# Designing a minibinder for the glycine cleavage system H protein

A phenylalanine on a strand is the only aromatic residue in this binding site on the glycine cleavage system H protein. Around it lie valines, a proline and several acidic side chains.

Target sequence: MNPESCKYTEDHEWIYTENNVSTIGISKFAADELGEIVFVELPEKDSTLTNKDEFGTLESVKTVSSLYSPASGKIIDTNTSLEDDPGIVNQSPQEKGWLIKLELSDKSELDSLMSYDEYKTFLDTL

Starting binder, 79 residues: SIVENLADRAVRILELVVEYRNTLDLKVLAEIARLTEELRVDVDKYAGRFAESADFKQVQHKLKTAEKLLAKFIEKANQ

Here is the predicted structure of the unmutated complex.
Amino acid sequence: MNPESCKYTEDHEWIYTENNVSTIGISKFAADELGEIVFVELPEKDSTLTNKDEFGTLESVKTVSSLYSPASGKIIDTNTSLEDDPGIVNQSPQEKGWLIKLELSDKSELDSLMSYDEYKTFLDTL
Amino acid sequence: SIVENLADRAVRILELVVEYRNTLDLKVLAEIARLTEELRVDVDKYAGRFAESADFKQVQHKLKTAEKLLAKFIEKANQ
């Protein structure tokens, strides 16, 4: 996904939406901060998420990070490639390293998220 | 401290997981298996003493992850 076309959370998730289908992952900043990821735990397809629900975890050698949904919807896909090769999240966080796809139930929830430029400014405050 | 030593061992196991994925070296897999079993024994031994320690809970989580990955690696190595 083009980073400039995504929306971002303060927890470093990105969301890219086309029509009512969103793809969700973590930013390059978050992947770099975690270091080498060894395990990804994702929810089952067909599960329903509410905005800000914890939906999974990423574990690196040093730390564990919870994943929070930037929107409400039904999980229609998960990236099963990450089971055997979680390092894809480090190598390609906003392209091959996507985590889940949602069919959104409330598109208006995206209005409160950061644009790419706002996210870059937010990173400068850290 | 006891918990810091357990944490260092958990980190080392996960570093070996990364090495095994990159090399598929069965000597590395054997080392993961040995260290994971040893850490399980000690984590179980100290679980009562450190039940409320956030750092110890992190060790327990890393150990569960290592055990899950070890099982998958052994299964794949037998294919």

All structures here are modelled, and each verdict on binding is a prediction from the modelled interface, not a measurement. The binder faces the target with helices 1 and 3. Each variant is made from, and compared with, the template: the best design so far, which only a favored variant replaces.

## V18K and K62T

What follows from lysine on helix 1 and threonine on helix 3?

Result: Computed binding drops sharply. In the template, binder Val18 rests against target Glu36, and binder Lys62 hydrogen-bonds to the backbone of target Lys62. The variant cannot be placed reliably, so the cause is unclear.

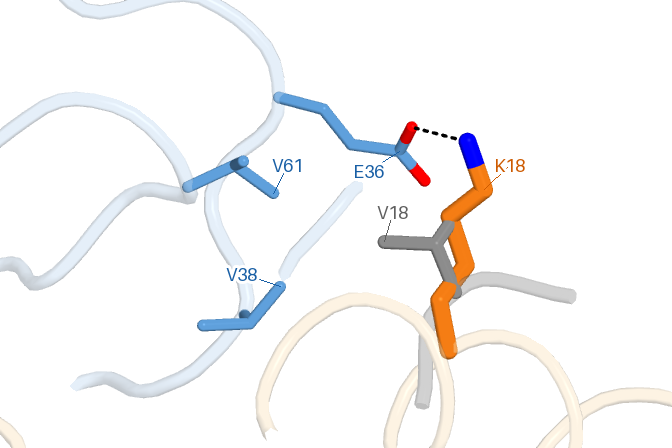
V18K near target Glu36, Val38 and Val61, with the old side chain gray, the new orange and target residues blue. In every panel, a dashed line is a polar contact in that particular model; the text goes by what most predictions agree on, which may be fewer bonds.

## R21H and K68M

What if histidine and methionine replace two positive residues?

Result: Computed binding is about unchanged, and the template stays. Binder residue 21 still meets target Pro86, but its hydrogen bond moves along the target backbone from Val38 to Asp84, perhaps an even trade. Binder Met68 lies against target Phe39, as the lysine does.

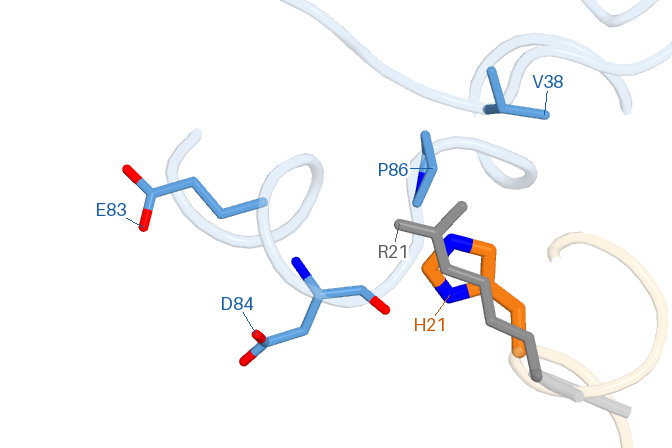
R21H beside target Val38, Asp84 and Pro86.

## V11T and K62H

How do threonine on helix 1 and histidine on helix 3 fare?

Result: The calculation favors this variant, which becomes the template. Binder His62 exchanges the lysine's backbone bond for a hydrogen bond to target Glu59 and packing against Glu59 and Thr63. Binder residue 11 only grazes target Val61 either way. The snugger fit may help, but neither mutation is tested alone.

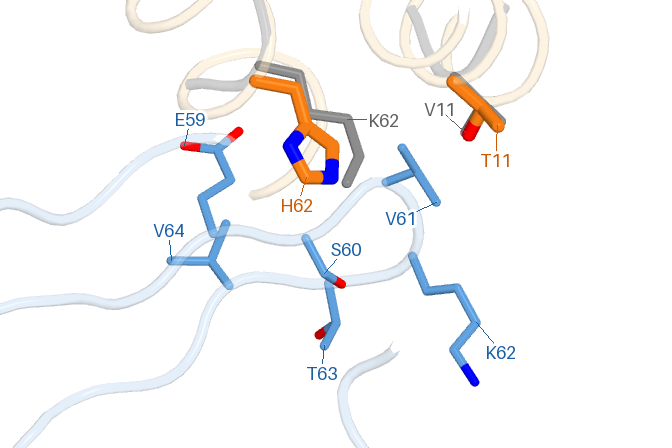
K62H and V11T with target Glu59 through Val64.

## R21L and Q58H

What do leucine for arginine and histidine for glutamine do?

Result: The variant is expected to be a much weaker binder. Binder Leu21 still touches target Pro86, but its side chain cannot hydrogen-bond to the Val38 backbone. On helix 3, binder His58 loses the glutamine's bonds to target Thr63 and the target Lys62 backbone. Either loss could matter.

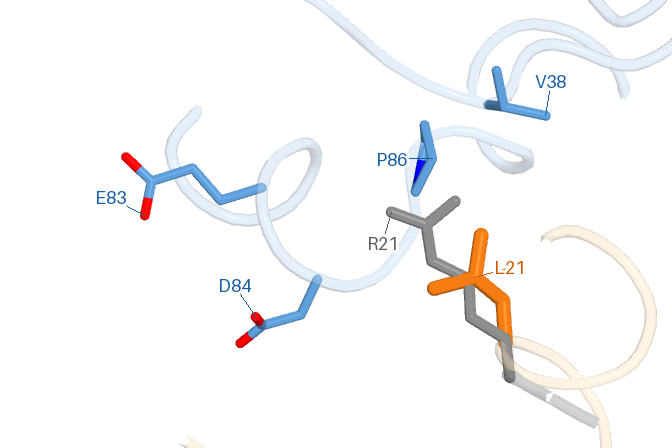
R21L beside target Val38 and Pro86.

## T11V and L14F

How does helix 1 take valine and phenylalanine?

Result: The calculation shows no clear preference, so neither is kept. Binder Phe14 retains the leucine's contacts with target Val38 and Val61 and reaches Glu59. Binder Lys68 gains a salt bridge to target Glu41 while binder Lys72 loses one to target Asp84, changes that may cancel.

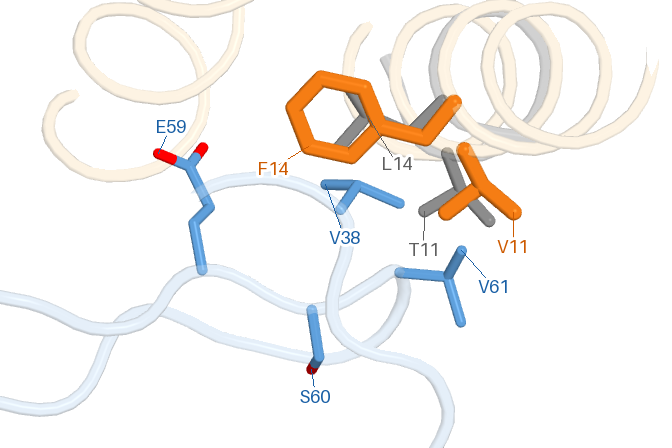
L14F and T11V near target Val38, Glu59 and Val61.

## R21I and K72L

What if a positive residue on each contacting helix turns hydrophobic?

Result: The pair is strongly disfavored by the calculation, and no trustworthy complex emerges. In the template, binder Arg21 bonds to the target Val38 backbone, and binder Lys72 engages the target's Glu83 backbone and Asp84 carboxylate. Hydrocarbon side chains can do none of this, a plausible cause.

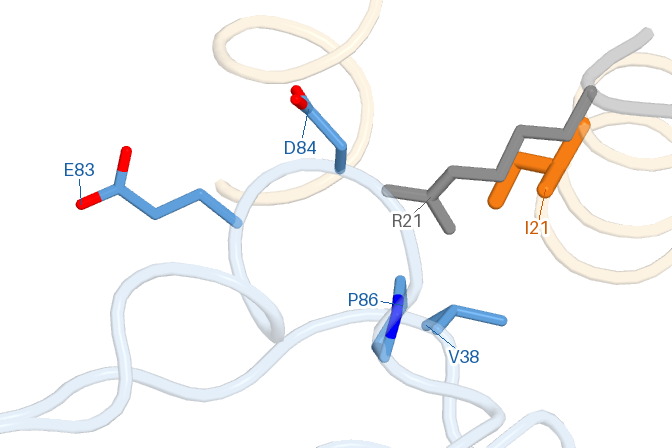
R21I near target Val38, Glu83, Asp84 and Pro86.

## V18M and H62E

Which way do methionine and glutamate move the prediction?

Result: Computed binding goes far down, with no dependable placement. Binder Glu62 would put an acid where histidine bonds to target Glu59, so repulsion is plausible. The binder's longer Met18, near target Glu36, could also contribute.

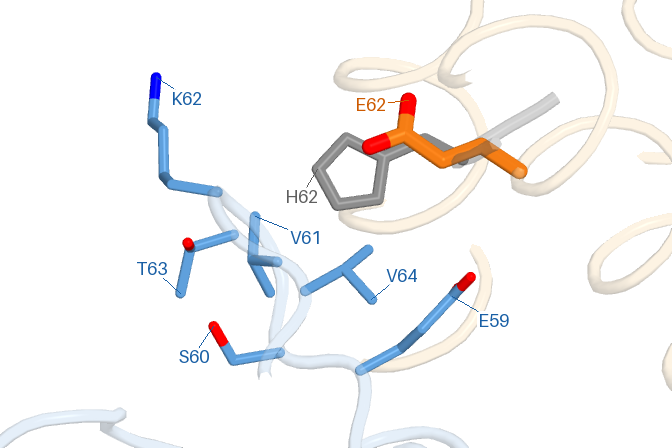
H62E with target Glu59 through Val64.

## E15D and K68Q

What comes of shortening an acid and removing a positive charge?

Result: A weaker binder is expected. Binder Asp15 hardly reaches target Val61, against which the longer glutamate packs. Binder Gln68 still brushes target Phe39 but lacks the lysine's faint contact with Glu41. Both reach and charge may count.

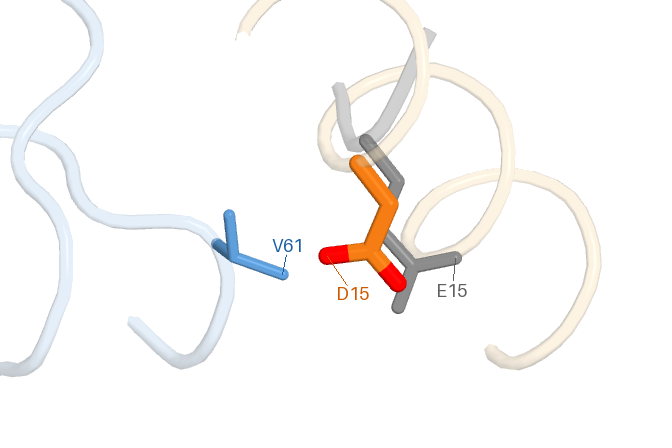
E15D beside target Val61.

## V18W and Q58W

How does a tryptophan on each contacting helix fare?

Result: The calculation heavily disfavors it. Binder Trp18 extends beyond target Glu36 to Ile37 and Gly87, but binder Trp58 forfeits the glutamine's hydrogen bonds to the target's Lys62–Thr63 loop. Wider contact at one spot does not ensure a better prediction.

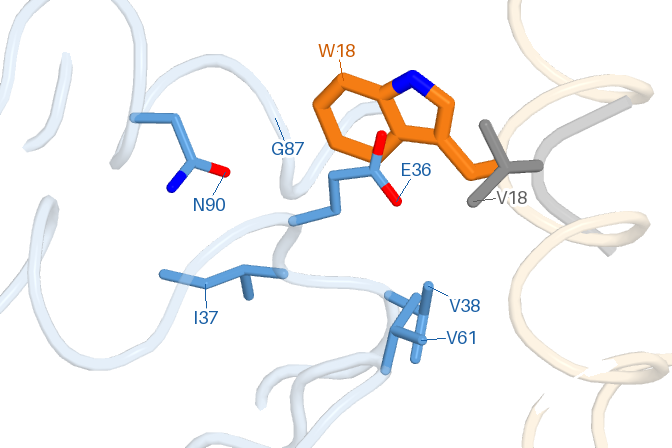
V18W among target Glu36, Ile37 and Gly87.

## T11M and K68W

What about larger side chains at two lightly engaged positions?

Result: Computed binding goes down. Binder Met11 still only skims target Val61, while binder Trp68 settles against target Phe39. The salt bridge from binder Lys72 to target Asp84 disappears, with no replacement bridge, which may outweigh the packing.

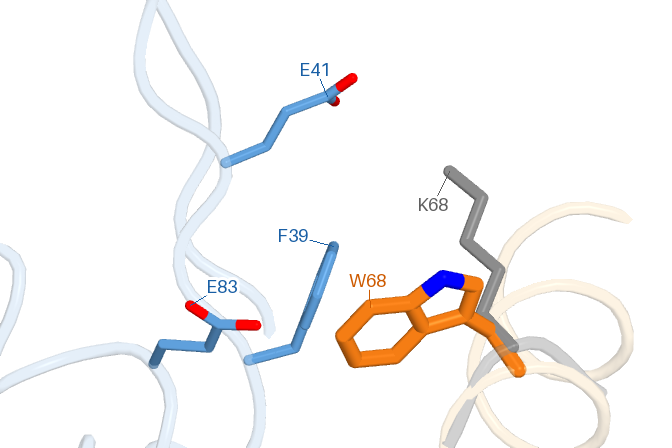
K68W near target Phe39, Glu41 and Glu83.

## L14F and R21Q

What happens when phenylalanine arrives with glutamine on helix 1?

Result: This is expected to be a far weaker binder. Binder Phe14 adds contacts with target Glu59 and Ser60, and binder Gln21 preserves the arginine's contacts with target Val38 and Pro86. Binder Lys72 loses its salt bridge, but that also happens in the neutral T11V and L14F variant. The contacts do not explain this drop.

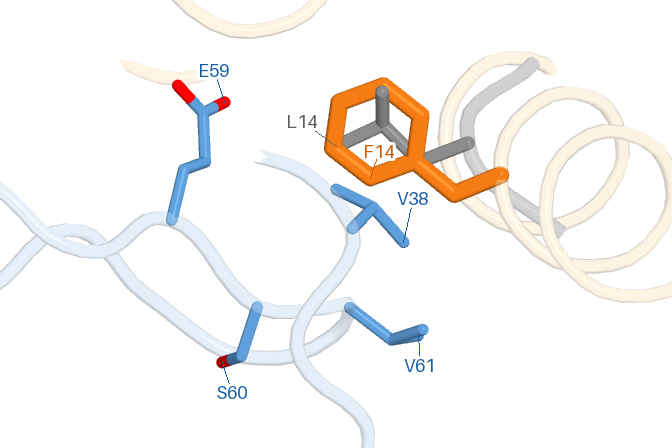
L14F with target Val38, Glu59, Ser60 and Val61.

## L14M and T65E

How do methionine on helix 1 and glutamate on helix 3 perform?

Result: Computed binding falls steeply, and the variant's position is uncertain. In the template, binder Leu14 covers target Val38 and Val61, while binder Thr65 touches target Phe39 and hydrogen-bonds to Glu59. Glutamate in the threonine's place may repel that acid.

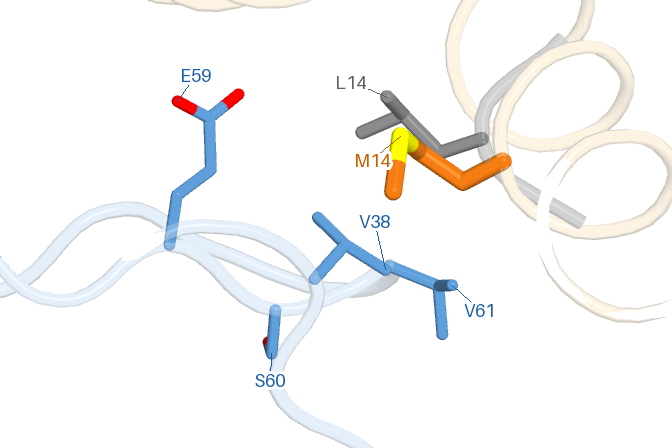
L14M, laid onto the earlier design's pose, near target Val38 and Val61.

## E15S and T65A

What if two contacting side chains shrink?

Result: The variant is strongly disfavored by the calculation. Binder Ser15 scarcely meets target Val61, and binder Ala65 keeps its packing but cannot hydrogen-bond to target Glu59. The binder also loses His62's packing on that glutamate and Lys72's salt bridge, suggesting a broader loosening.

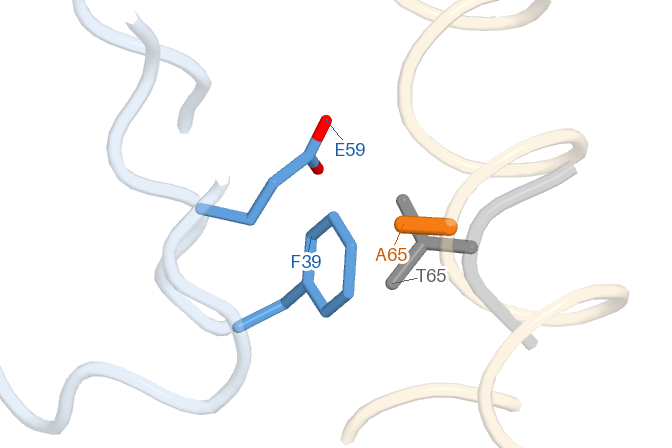
T65A beside target Phe39 and Glu59.

## L69D and K76H

How does helix 3 take aspartate and histidine?

Result: A much weaker binder is expected, and no reliable complex is modelled. Binder Asp69 would bring charge near the target's hydrophobic Val38 and Phe39. Binder His76, mostly neutral, is probably a poor substitute for the lysine paired with target Asp84.

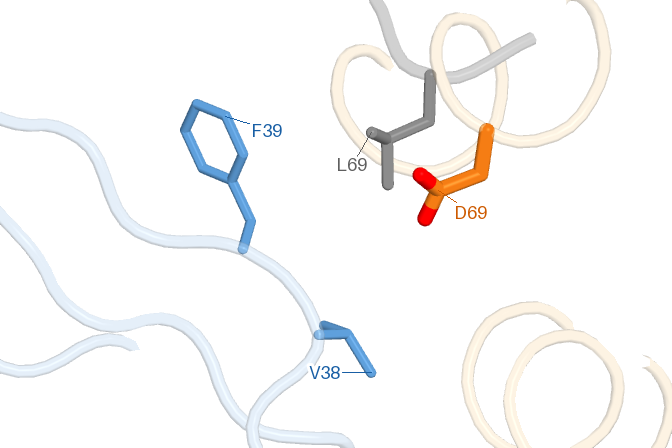
L69D near target Val38 and Phe39.

## L14F and H62R

What does phenylalanine do when paired with arginine on helix 3?

Result: Computed binding goes up, and both mutations enter the template. Binder Arg62 replaces the histidine's hydrogen bond to target Glu59 with a salt bridge, bonds to the target backbone at Ser60, Val61 and Thr63, and lies against Thr63 and Val64. Its long, charged, donor-rich side chain seems suited to an acid beside a loop. Binder Phe14 rests on target Val38, and the gain belongs to the pair.

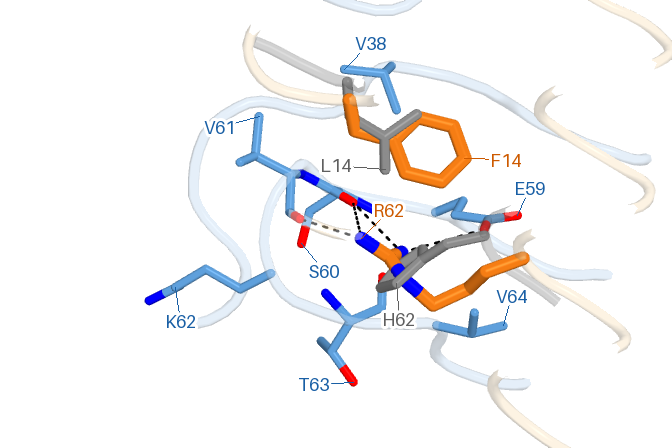
H62R and L14F with target Val38 and Glu59 through Val64.

## T11V and H61Q

What follows from valine for threonine and glutamine for histidine?

Result: The variant is expected to be a stronger binder and becomes the template. Binder residue 11 stays peripheral, while binder Gln61 gives up the histidine's packing on target Val64 and just brushes Glu59. Binder Gln58 now meets target Val64, but these small shifts do not clearly explain the gain.

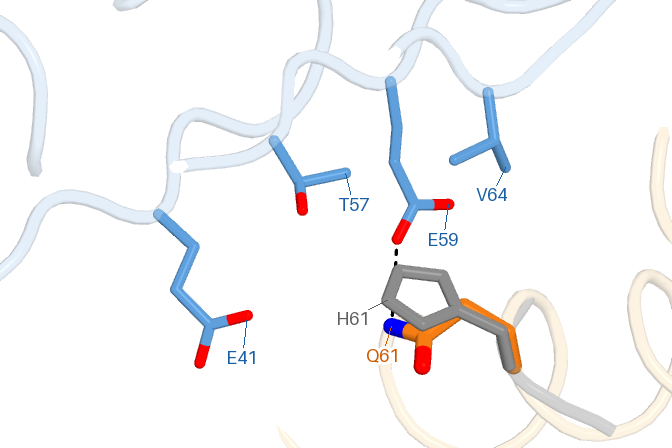
H61Q near target Glu59 and Val64.

## L69W and K76R

What if two side chains on helix 3 grow?

Result: Computed binding goes down sharply. Binder Arg76 keeps the salt bridge to target Asp84. Binder Trp69 leaves the leucine's place on target Phe39 for the Val38 backbone and Pro86, and binder Arg21 loses those very contacts, pairing with target Asp85 instead. The bulky ring appears to displace it.

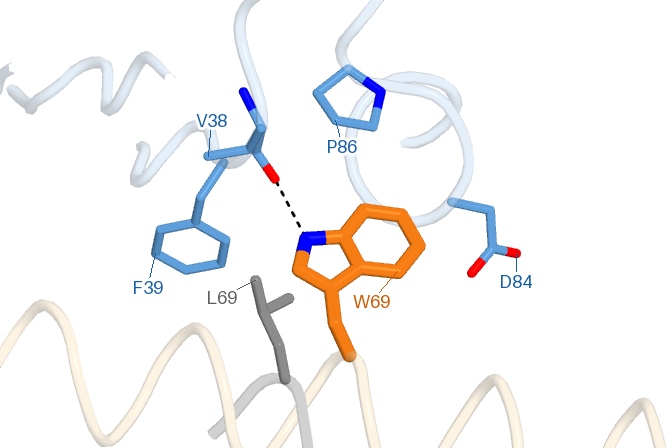
L69W among target Val38, Phe39 and Pro86.

## V11I and Q61R

How do isoleucine on helix 1 and arginine on helix 3 fare?

Result: Computed binding holds about level, so the template stays. Binder Ile11 remains marginal. Binder Arg61 forms salt bridges with target Glu41 and Glu59, hydrogen-bonds to Thr57 and touches Val64. The cost of immobilizing and desolvating arginine may offset these additions.

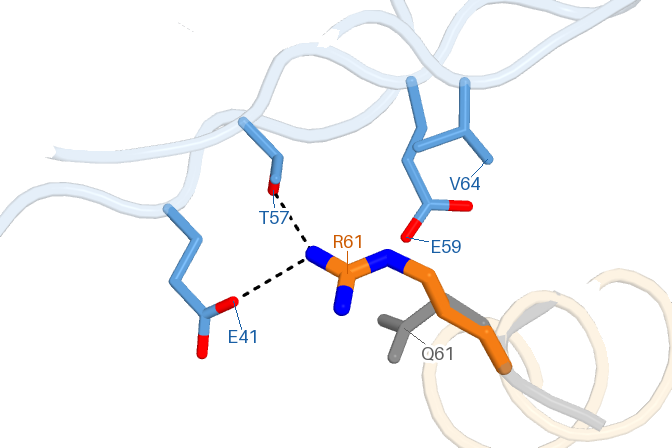
Q61R with target Glu41, Thr57, Glu59 and Val64.

## What this target wants from a binder

The best design comes from the T11V and H61Q variant. It differs from the start by L14F, H61Q and K62R, and is expected to be a much stronger binder.

Final sequence: SIVENLADRAVRIFELVVEYRNTLDLKVLAEIARLTEELRVDVDKYAGRFAESADFKQVQQRLKTAEKLLAKFIEKANQ

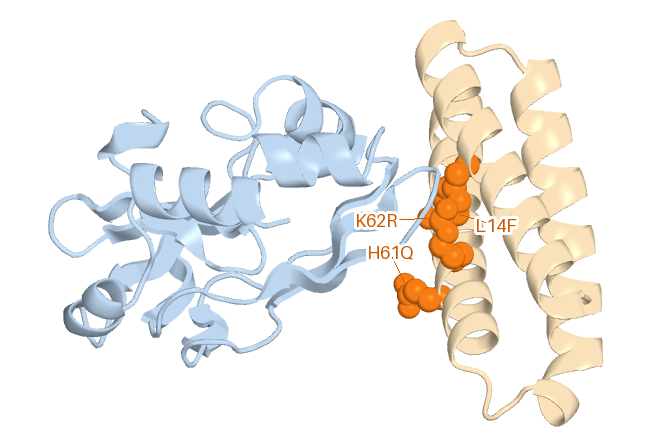
The final complex, target pale blue and binder pale orange, with side chains that differ from the start as orange spheres.

On binder helix 1, the predictions favor a hydrophobic residue such as Phe14 over target Val38 and Val61, compact Val18 beside target Glu36, and Arg21 reaching the target's Val38 backbone and Pro86.

On binder helix 3, they favor Arg62 and Thr65 as hydrogen-bond donors around target Glu59, with glutamines at 58 and 61. Binder Leu69 covers target Phe39, while binder Lys68, Lys72 and Lys76 supply positive charge for target Glu41 and Asp84.

Because the mutations come in pairs, single-position lessons remain inferences. The predictions lean against acids at binder positions 62, 65 and 69, aliphatic side chains at 21, and tryptophan at 58 or 69, where bulk comes at the expense of existing hydrogen bonds.